An arginine on a loop of TusB, a subunit of a sulfurtransferase complex from Gammaproteobacteria, lay within reach of both chains of the antibody Fv examined here. The site around it mixed hydrophobic side chains, charged residues and exposed backbone.

The target sequence was: MQLHILNSSASLSRCQSSISDTDSIILIEDAVVLSTSILQKVSASIAVFALNDDLARRGINPPDRIKALSFSEFVDLCADHTQCLSW

The starting Fv was: VH: QVQLVQSGAEVKKPGASVKVSCKASGYNMRTHYIEWVRQAPRQGLEWMGEILQRFSSLRLNQKFKDRVTMTRDTSTSTVYMELSSLRSEDTAVYYCARLDNIYGFLYWGQGTLVTVSS VL: DIVMTQTPLSLSVTPGQPASISCRSSQSVVDSDGLNYLYWYLHKPGQPPQLLIYEASNRLSGVPDRFSGSGSGTDFTLKISRVEAEDVGVYYCMQTLKKPLTFGGGTKVEIK

Computed backbone of the complex, before any changes:
């Protein structure tokens, strides 16, 4: 069970073939713009999160199904996964 | 294979509380919301609230806010919904369901009948 | 709250004839991604609700092709092209765009 950390708008295309159905995604930095489209592009079983500070800084309101995390919650999310991969 | 298995039917008196369990298997419950929905006899479906275990994130329908508690047991992959100060209108079948990114409520528990009668 | 209004409240249908169920939301259920967060369920006695249509118009795998969903924004329709005995039950629309999640009042479909 891996956590995929996406940090740019191009990150999804780089990691998409490496995501398994038990994995999670978090959107940080510029990748938070993906919050408006990513749920159509990944398996329904994959939980998707976004960093709240990065959303707020960009004026983005994510879909309700994407949980906006504080930085401390992001650290806790990383600790729950066997491996974290940055893209 | 995703499964949600609920505790059995309960009969309660007005003013009591009921605690319904929902045990998940076939996926990691920590990262998905579990929703609670009820249906009173001859009535429609009514959303009660949701819990995301990892962050103790709760959203409750304001109708139930003062009477509903939702908790999790991480060691058993089980969530609990407790409804207090029961009234006869709380007689209903209570369902847990998993909210999915695309499909909404695809996976449902079998339902738990709670009967409130004097 | 987004109020979901279904019509009719009940249908009595001759087997093999079509049925049409309307769902209207008090606010648009379209998000910034252009998708309608609108779902159709069939609830049969003694069973949990079962998903038929997701995102207004997509039939779940395994659901017969006589079921179709249409509409966008605030007005949605579920059609059954030829009602069969197994289609009896209460149909609900539901939105997941905003909390609280809300269901329509239900449409009971019966066979004459």
């Amino acid at each position: 069970m891996q956590l995929h950390i996406l940090n740019s708008s191009a990150s999804l295309s780089r990691c998409q073939s490496s995501i398994s159905d038990t994995d999670s995604i978090i959107l940080i930095e510029d990748a938070v713009v993906l919050s408006t489209s990513i749920l159509q592009k990944v398996s329904a079983s994959i939980a998707v999160f976004a960093l709240n500070d990065d959303l707020a800084r960009r004026g983005i309101n994510p879909p309700d199904r994407i949980k906006a995390l504080s930085f401390s919650e992001f650290v806790d999310l990383c600790a729950d996964h066997t491996q974290c991969l940055s893209w | 294979q995703v499964q949600l298995v609920q505790s059995g039917a309960e009969v309660k008196k007005p003013g009591a509380s009921v605690k319904v369990s929902c045990k998940a298997s076939g996926y990691n419950m920590r990262t998905h919301y579990i929703e609670w929905v009820r249906q009173a006899p001859r009535q429609g479906l009514e959303w009660m609230g949701e819990i995301l275990q990892r962050f103790s994130s709760l959203r409750l329908n304001q109708k139930f806010k003062d009477r509903v508690t939702m908790t999790r047991d991480t060691s058993t992959s089980t969530v609990y919904m407790e409804l207090s100060s029961l009234r006869s209108e709380d007689t209903a079948v209570y369902y847990c369901a998993r909210l999915d990114n695309i499909y909404g409520f695809l996976y449902w528990g079998q339902g738990t009948l709670v009967t409130v009668s004097s | 709250d987004i109020v979901m209004t279904q019509t009719p409240l009940s249908l009595s249908v001759t087997p093999g004839q079509p049925a049409s169920i309307s769902c209207r939301s008090s606010q648009s259920v379209v998000d910034s991604d252009g998708l309608n967060y609108l779902y159709w369920y069939l609830h049969k006695p003694g069973q949990p609700p079962q998903l038929l249509i997701y995102e207004a118009s997509n039939r779940l795998s395994g659901v017969p092709d006589r079921f179709s969903g249409s509409g966008s924004g605030t007005d949605f329709t579920l059609k059954i092209s030829r009602v069969e005995a197994e289609d009896v039950g209460v149909y609900y629309c539901m939105q997941t765009l905003k909390k609280p999640l809300t269901f329509g009042g239900g449409t009971k479909v019966e066979i004459k």

All structures and binding effects described here came from computation, with none measured. Numbering runs sequentially along each chain. Antibody residues are marked heavy or light, while unmarked ones, such as that arginine, Arg65, belong to the target. Each trial altered the template, meaning the best design up to that point.

Trial 1 made the substitution light Ser32→Gly in CDR-L1, where the serine only grazed Thr36. Predicted binding was essentially unchanged, and the template was kept. Glycine made no lasting contact, which suggested that the brush with Thr36 had been worth little.

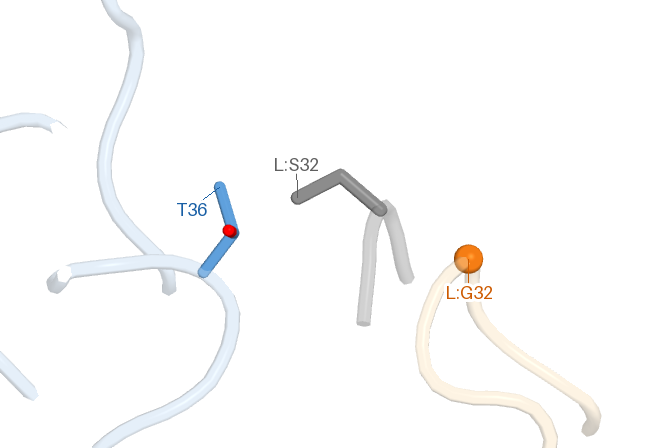
Light Ser32→Gly is shown beside target Thr36, with the old side chain gray, the new one orange and the target blue. Each close-up shows one of several predicted models, with close polar atoms joined by dashes; the text goes by what most predictions agree on, which may be fewer bonds.

Trial 2 combined heavy Tyr33→Thr + heavy Asn101→Leu. The tyrosine just reached Lys67, while the CDR-H3 asparagine rested against Leu39 and Ala44, hydrogen-bonded to the Ile46 backbone and used its own backbone to bond to Arg65. Modelled binding deteriorated, and the pair was dropped. No reliable bound arrangement emerged, so the contacts could not assign the loss to either substitution.

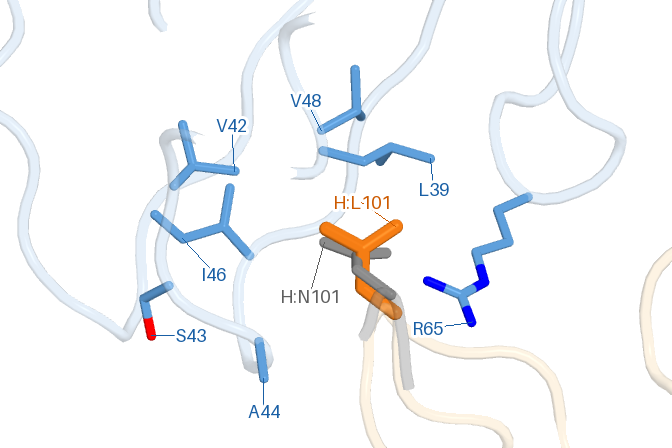
Heavy Asn101→Leu is shown among target Leu39, Ala44, Ile46 and Arg65.

Trial 3 examined light Thr96→Gly in CDR-L3, where threonine made marginal contact with Arg65. The result was a large predicted gain, and this variant became the template. The glycine backbone hydrogen-bonded to Arg65, heavy Leu99 settled against the same arginine, and light Asp31 and light Ser32 bonded to the backbones of Asp64 and Asn61, respectively. Removing a branched side chain probably let this whole target loop fit more closely.

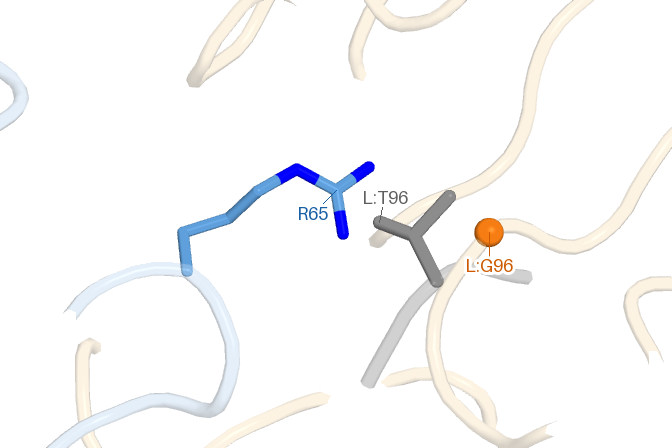
Light Thr96→Gly is shown with target Arg65.

Trial 4 paired heavy Tyr27→Ser + heavy Thr31→Tyr in CDR-H1. The original tyrosine had no stable partner, and the threonine lay against Phe49. The pair appeared to improve computed binding, and both substitutions entered the template. Heavy Ser27 touched Thr22, while heavy Tyr31 spread across Ala47, Phe49, Leu77, Asp80 and His81 and hydrogen-bonded to Asp80. Heavy Asn28 also gained bonds to the Thr22 and Asp23 backbones. The ring's wider coverage was a plausible contributor, although neither substitution was tested alone.

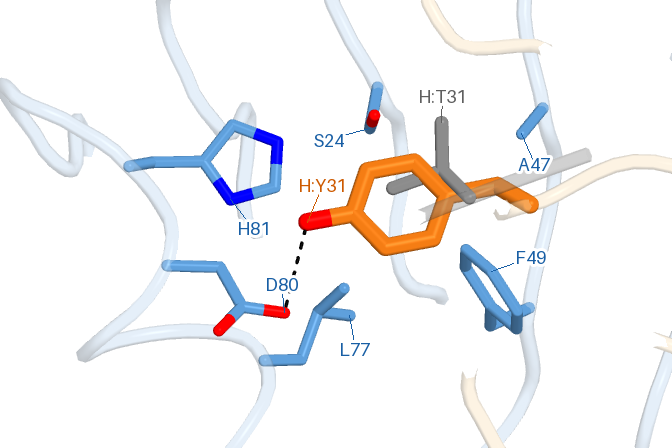
Heavy Thr31→Tyr is shown with target Ala47, Phe49, Leu77, Asp80 and His81.

Trial 5 introduced heavy Asn101→Leu + light Asp33→Glu. The asparagine contacted Leu39, Ala44 and the Ile46 backbone, whereas the aspartate skimmed Thr36 and Gln40. The predicted verdict was impairment, so the template stood. The glutamate lay against Thr36 and Ser37, and the leucine against Leu39 and Arg65. A leucine side chain cannot hydrogen-bond, making the lost link to Ile46 a likely cause, though this pair alone could not establish it.

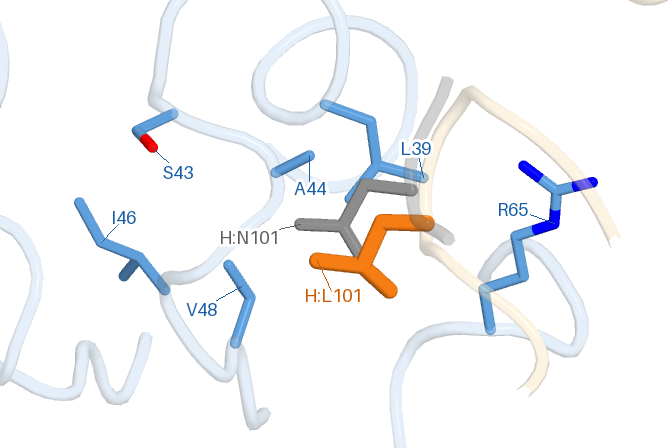
Heavy Asn101→Leu is drawn near target Leu39, Ala44, Ile46 and Arg65.

Trial 6 tested heavy Phe55→Leu in CDR-H2, where the ring lay across Phe49, Leu69, Glu73 and Leu77. With leucine introduced, the modelled complex was weaker, and phenylalanine was retained. Of those partners, leucine kept only Phe49. Hydrophobic character alone was apparently insufficient where a broad, flat ring had spanned strand and helix residues.

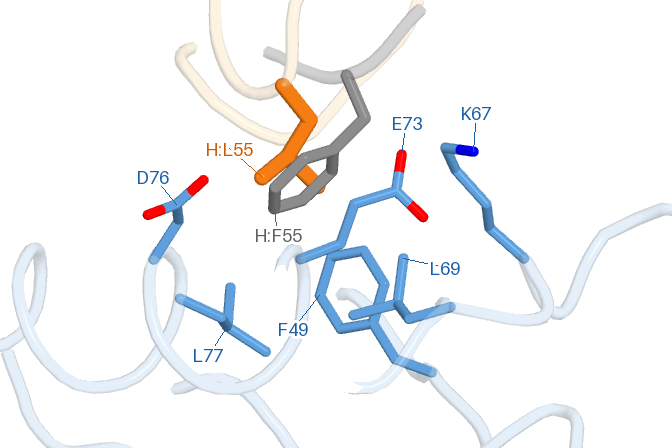
Heavy Phe55→Leu is shown against target Phe49, Leu69, Glu73 and Leu77.

Trial 7, heavy Tyr31→Phe, removed the hydroxyl from the ring that covered the Phe49 patch and bonded to Asp80. In predicted binding the variant was about equal to the template, which stayed. Phenylalanine lost that bond and the Ala47 contact, but kept Phe49, Leu77, Asp80 and His81 as neighbours and added Met1. The hydroxyl therefore seemed dispensable.

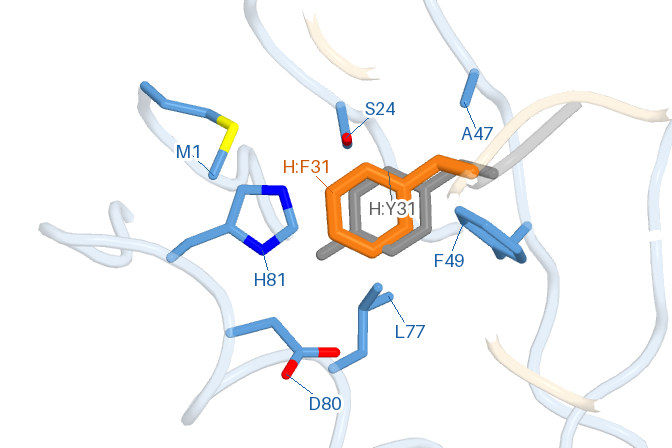
Heavy Tyr31→Phe is shown with target Met1, Phe49, Leu77, Asp80 and His81.

Trial 8 made light Lys99→Asn, replacing a CDR-L3 lysine that formed a salt bridge with Asp64. Computed binding held steady, and the substitution was not adopted. Asparagine found no consistent partner. The bridge may have offered little net benefit, as often happens when charged groups must give up water to pair.

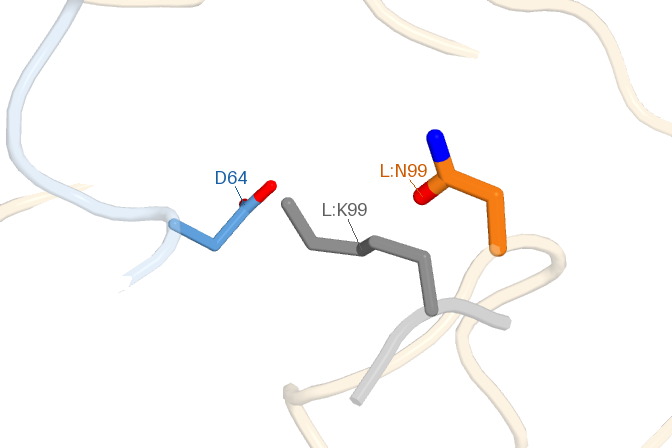
Light Lys99→Asn is shown beside target Asp64.

Trial 9 examined heavy Tyr31→Ile + heavy Ser57→Glu. The tyrosine reached from Ala47 and Phe49 to the helix carrying Asp80, while the CDR-H2 serine scarcely met Lys67. The prediction was parity, leaving the template in place. Isoleucine retained only Ala47 and Phe49, but the glutamate formed a salt bridge with Lys67, and heavy Arg30 formed another with Asp80. These gains may have offset the lost ring contacts, since a neutral pair can conceal opposing effects.

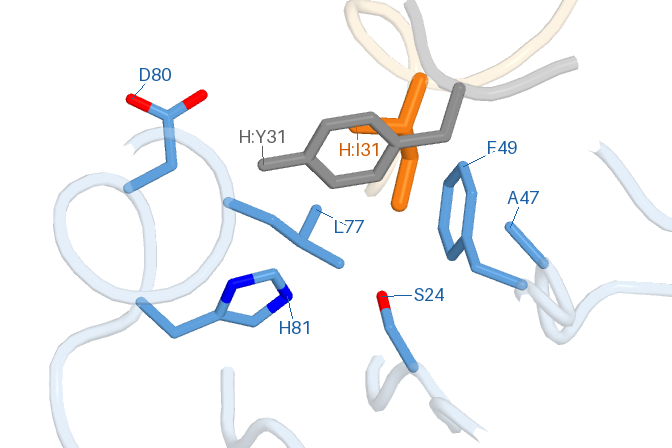
Heavy Tyr31→Ile is shown with target Ala47, Phe49, Leu77, Asp80 and His81.

Trial 10 tested heavy His32→Val in CDR-H1, where histidine leaned on Ser45 and hydrogen-bonded to its backbone. The substitution appeared to impair modelled binding and was set aside. Valine made no persistent contact, probably because it was too short to reach and had no polar group for the bond.

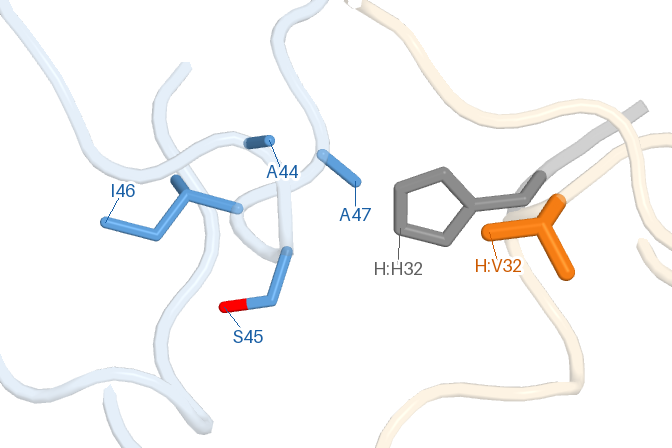
Heavy His32→Val is shown along target Ala44, Ser45, Ile46 and Ala47.

Trial 11 introduced heavy Asn101→Ile alone, changing the residue that sat against Leu39 and Ala44 and bonded to the Ile46 backbone. The computed verdict was poorer binding, and asparagine stayed. Like leucine before it, isoleucine touched Leu39 and Arg65 but lost Ala44 and Ile46. This strengthened the inference that the position needed a polar group able to meet the target backbone.

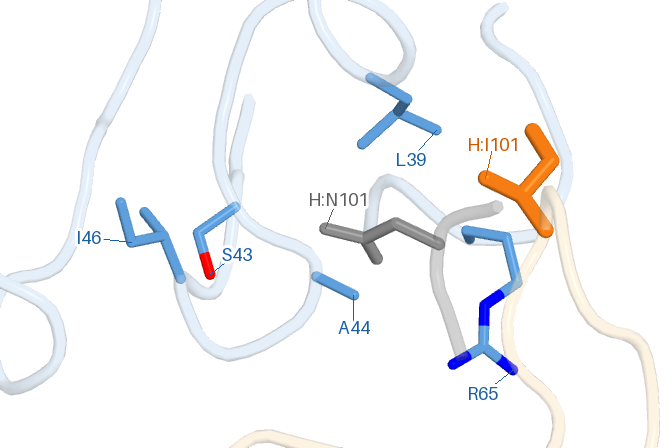
Heavy Asn101→Ile is shown among target Leu39, Ala44, Ile46 and Arg65.

Trial 12 made heavy Phe55→Asp, exchanging the ring over Phe49, Leu69, Glu73 and Leu77 for a short acid. The predicted complex was much weaker, and the variant was discarded. Aspartate gained a salt bridge with Lys67, but gave up the packing and brought its negative charge close to Glu73. As with leucine, lost coverage was the likely problem, here perhaps compounded by repulsion.

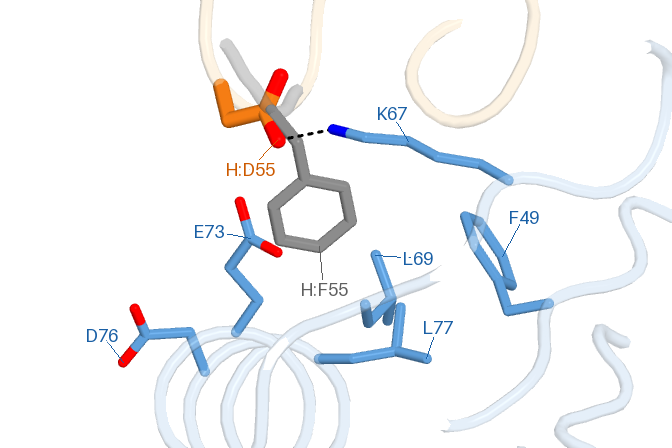
Heavy Phe55→Asp is shown with target Phe49, Lys67, Leu69, Glu73 and Leu77.

Trial 13 tested heavy Asn28→Ile in CDR-H1, where asparagine bonded to the backbones of Thr22 and Asp23. The variant's expected binding was much the same, so the template remained. Isoleucine rested on Met1 instead. Either those bonds contributed little or the new hydrophobic contact made up for them.

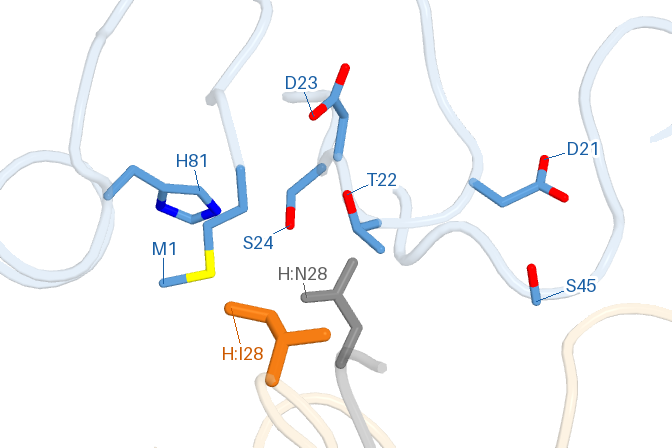
Heavy Asn28→Ile is shown near target Met1, Thr22 and Asp23.

Trial 14 isolated light Asp33→Glu, at the CDR-L1 position that lightly brushed Thr36 and Gln40. Predicted binding stayed level with the template, which was kept. Glutamate made only glancing contact with Thr36 and Ser37. Its neutrality pointed to heavy Asn101→Leu as the probable source of the loss in trial 5.

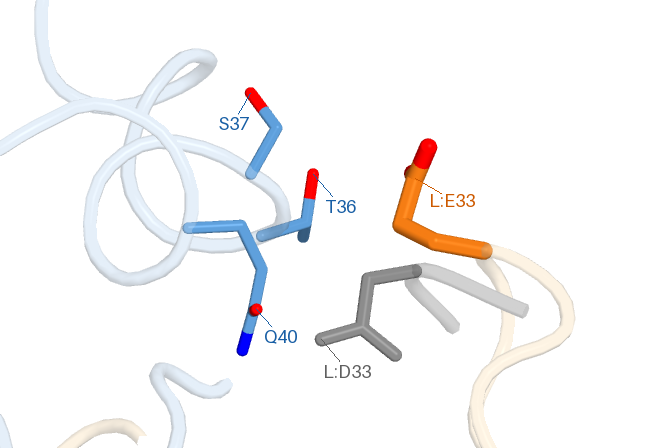
Light Asp33→Glu is shown beside target Thr36, Ser37 and Gln40.

Trial 15 examined heavy Tyr103→Leu in CDR-H3, where tyrosine lay against Ala44. The result was a large gain in computed binding, and the variant became the template. Leucine still touched Ala44, while heavy Asn101 added a bond to the Ala44 backbone. Heavy Arg30 gained a salt bridge with Asp80, and heavy Arg59 lost one with Asp64. The leucine's own contact did not explain the gain, but a smaller side chain may have let the loop seat better.

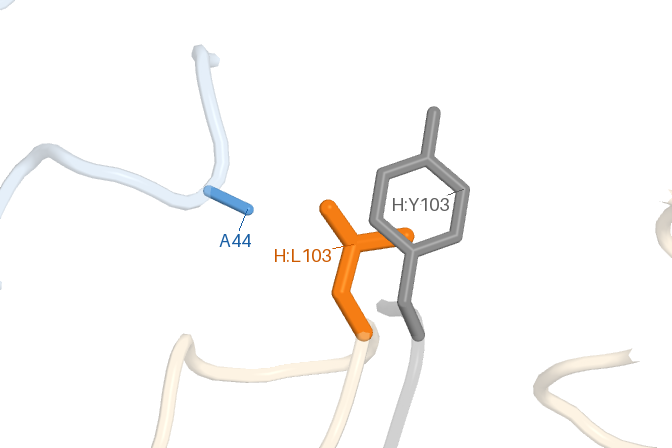
Heavy Tyr103→Leu is shown against target Ala44.

Trial 16, light Tyr37→Phe, took the hydroxyl from a CDR-L1 ring that rested against Arg65. This appeared to impair predicted binding severely, and tyrosine was retained. Phenylalanine held no stable contact, and heavy Leu99 also lost touch with Arg65. The hydroxyl may have helped organize the arginine's surroundings, although no hydrogen bond from it to the target was seen.

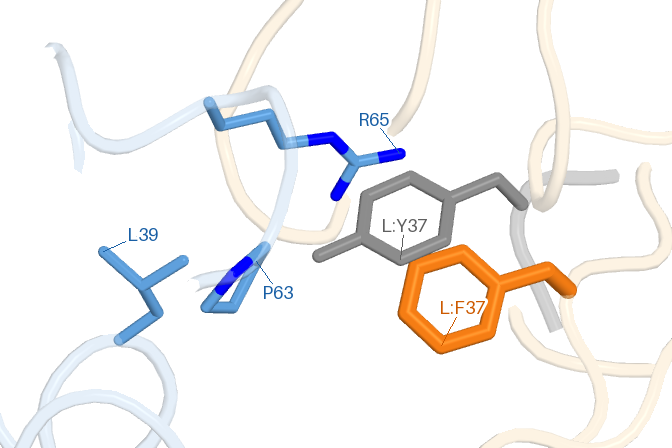
Light Tyr37→Phe is shown with target Leu39, Pro63 and Arg65.

Trial 17 introduced light Ser32→Asn, where the serine now bonded to the Asn61 backbone. The modelled verdict was no real change in binding, and the template stood. Asparagine preserved the bond and added contact with Pro63, which apparently brought little extra.

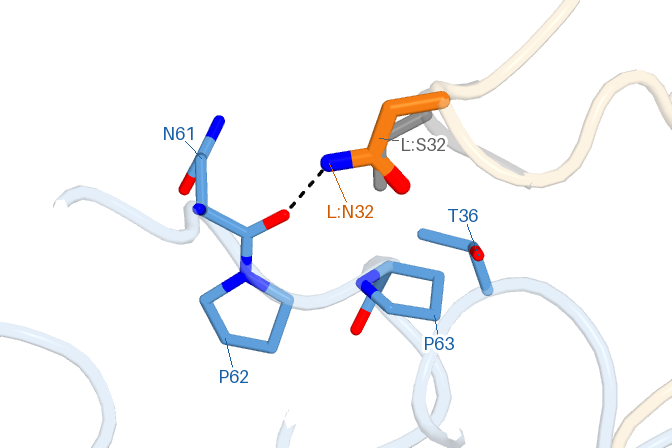
Light Ser32→Asn is shown near target Thr36, Asn61, Pro62 and Pro63.

Trial 18 combined heavy Leu99→Tyr + light Tyr39→Trp. Both original residues met Arg65, the leucine through packing and the tyrosine through a hydrogen bond. With the pair introduced, the computed complex was far weaker, and neither substitution was kept. Neither new ring maintained contact with the target. Extra bulk probably disrupted the fit around the arginine, though the two effects could not be separated.

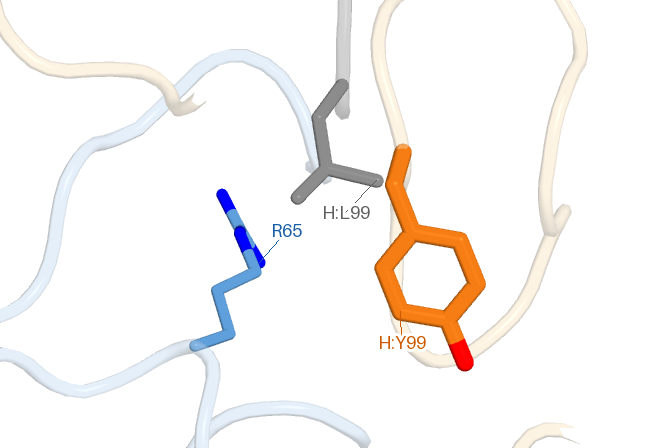
Heavy Leu99→Tyr is shown beside target Arg65.

The best design overall was the template from trial 15, carrying heavy Tyr27→Ser + heavy Thr31→Tyr + heavy Tyr103→Leu + light Thr96→Gly. Its interface was modelled with confidence, and its predicted binding was far better than that of the starting Fv.

Its sequence was: VH: QVQLVQSGAEVKKPGASVKVSCKASGSNMRYHYIEWVRQAPRQGLEWMGEILQRFSSLRLNQKFKDRVTMTRDTSTSTVYMELSSLRSEDTAVYYCARLDNILGFLYWGQGTLVTVSS VL: DIVMTQTPLSLSVTPGQPASISCRSSQSVVDSDGLNYLYWYLHKPGQPPQLLIYEASNRLSGVPDRFSGSGSGTDFTLKISRVEAEDVGVYYCMQGLKKPLTFGGGTKVEIK

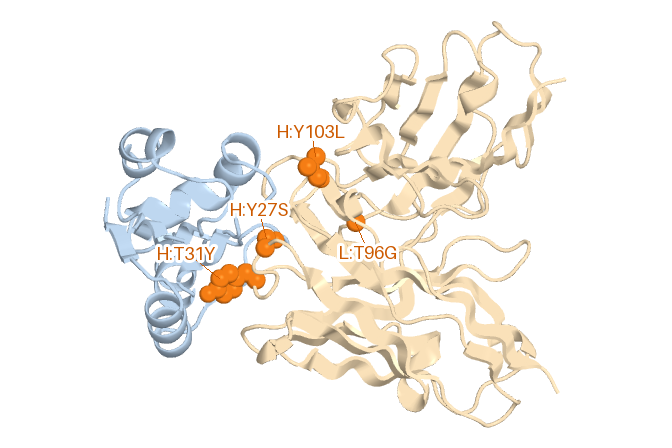
The whole final complex is shown with the target pale blue, the antibody pale orange and the side chains that differ from the start as orange spheres.

Taken together, the predictions favored a close fit around target Arg65, with glycine at light 96 offering its backbone, tyrosine at light 37 alongside, and heavy Leu99 and light Tyr39 completing the enclosure. Along the target loop from Ala44 to Ile46, they favored side chains able to hydrogen-bond to backbone, namely heavy His32 and heavy Asn101, with leucine preferred to tyrosine at heavy 103. The patch around Phe49 and Leu77 was best served by phenylalanine at heavy 55. It also accommodated either ring tried at heavy 31, or isoleucine there when accompanied by heavy Glu57.

Heavy 28 and light 32, 33 and 99 tolerated the substitutions tried, even when a polar contact disappeared. What the predictions disfavored was enlarging heavy 99 and light 39 together, removing the hydroxyl at light 37, putting aliphatic residues at heavy 32 or 101, and replacing the ring at heavy 55 with a smaller side chain, especially an acidic one.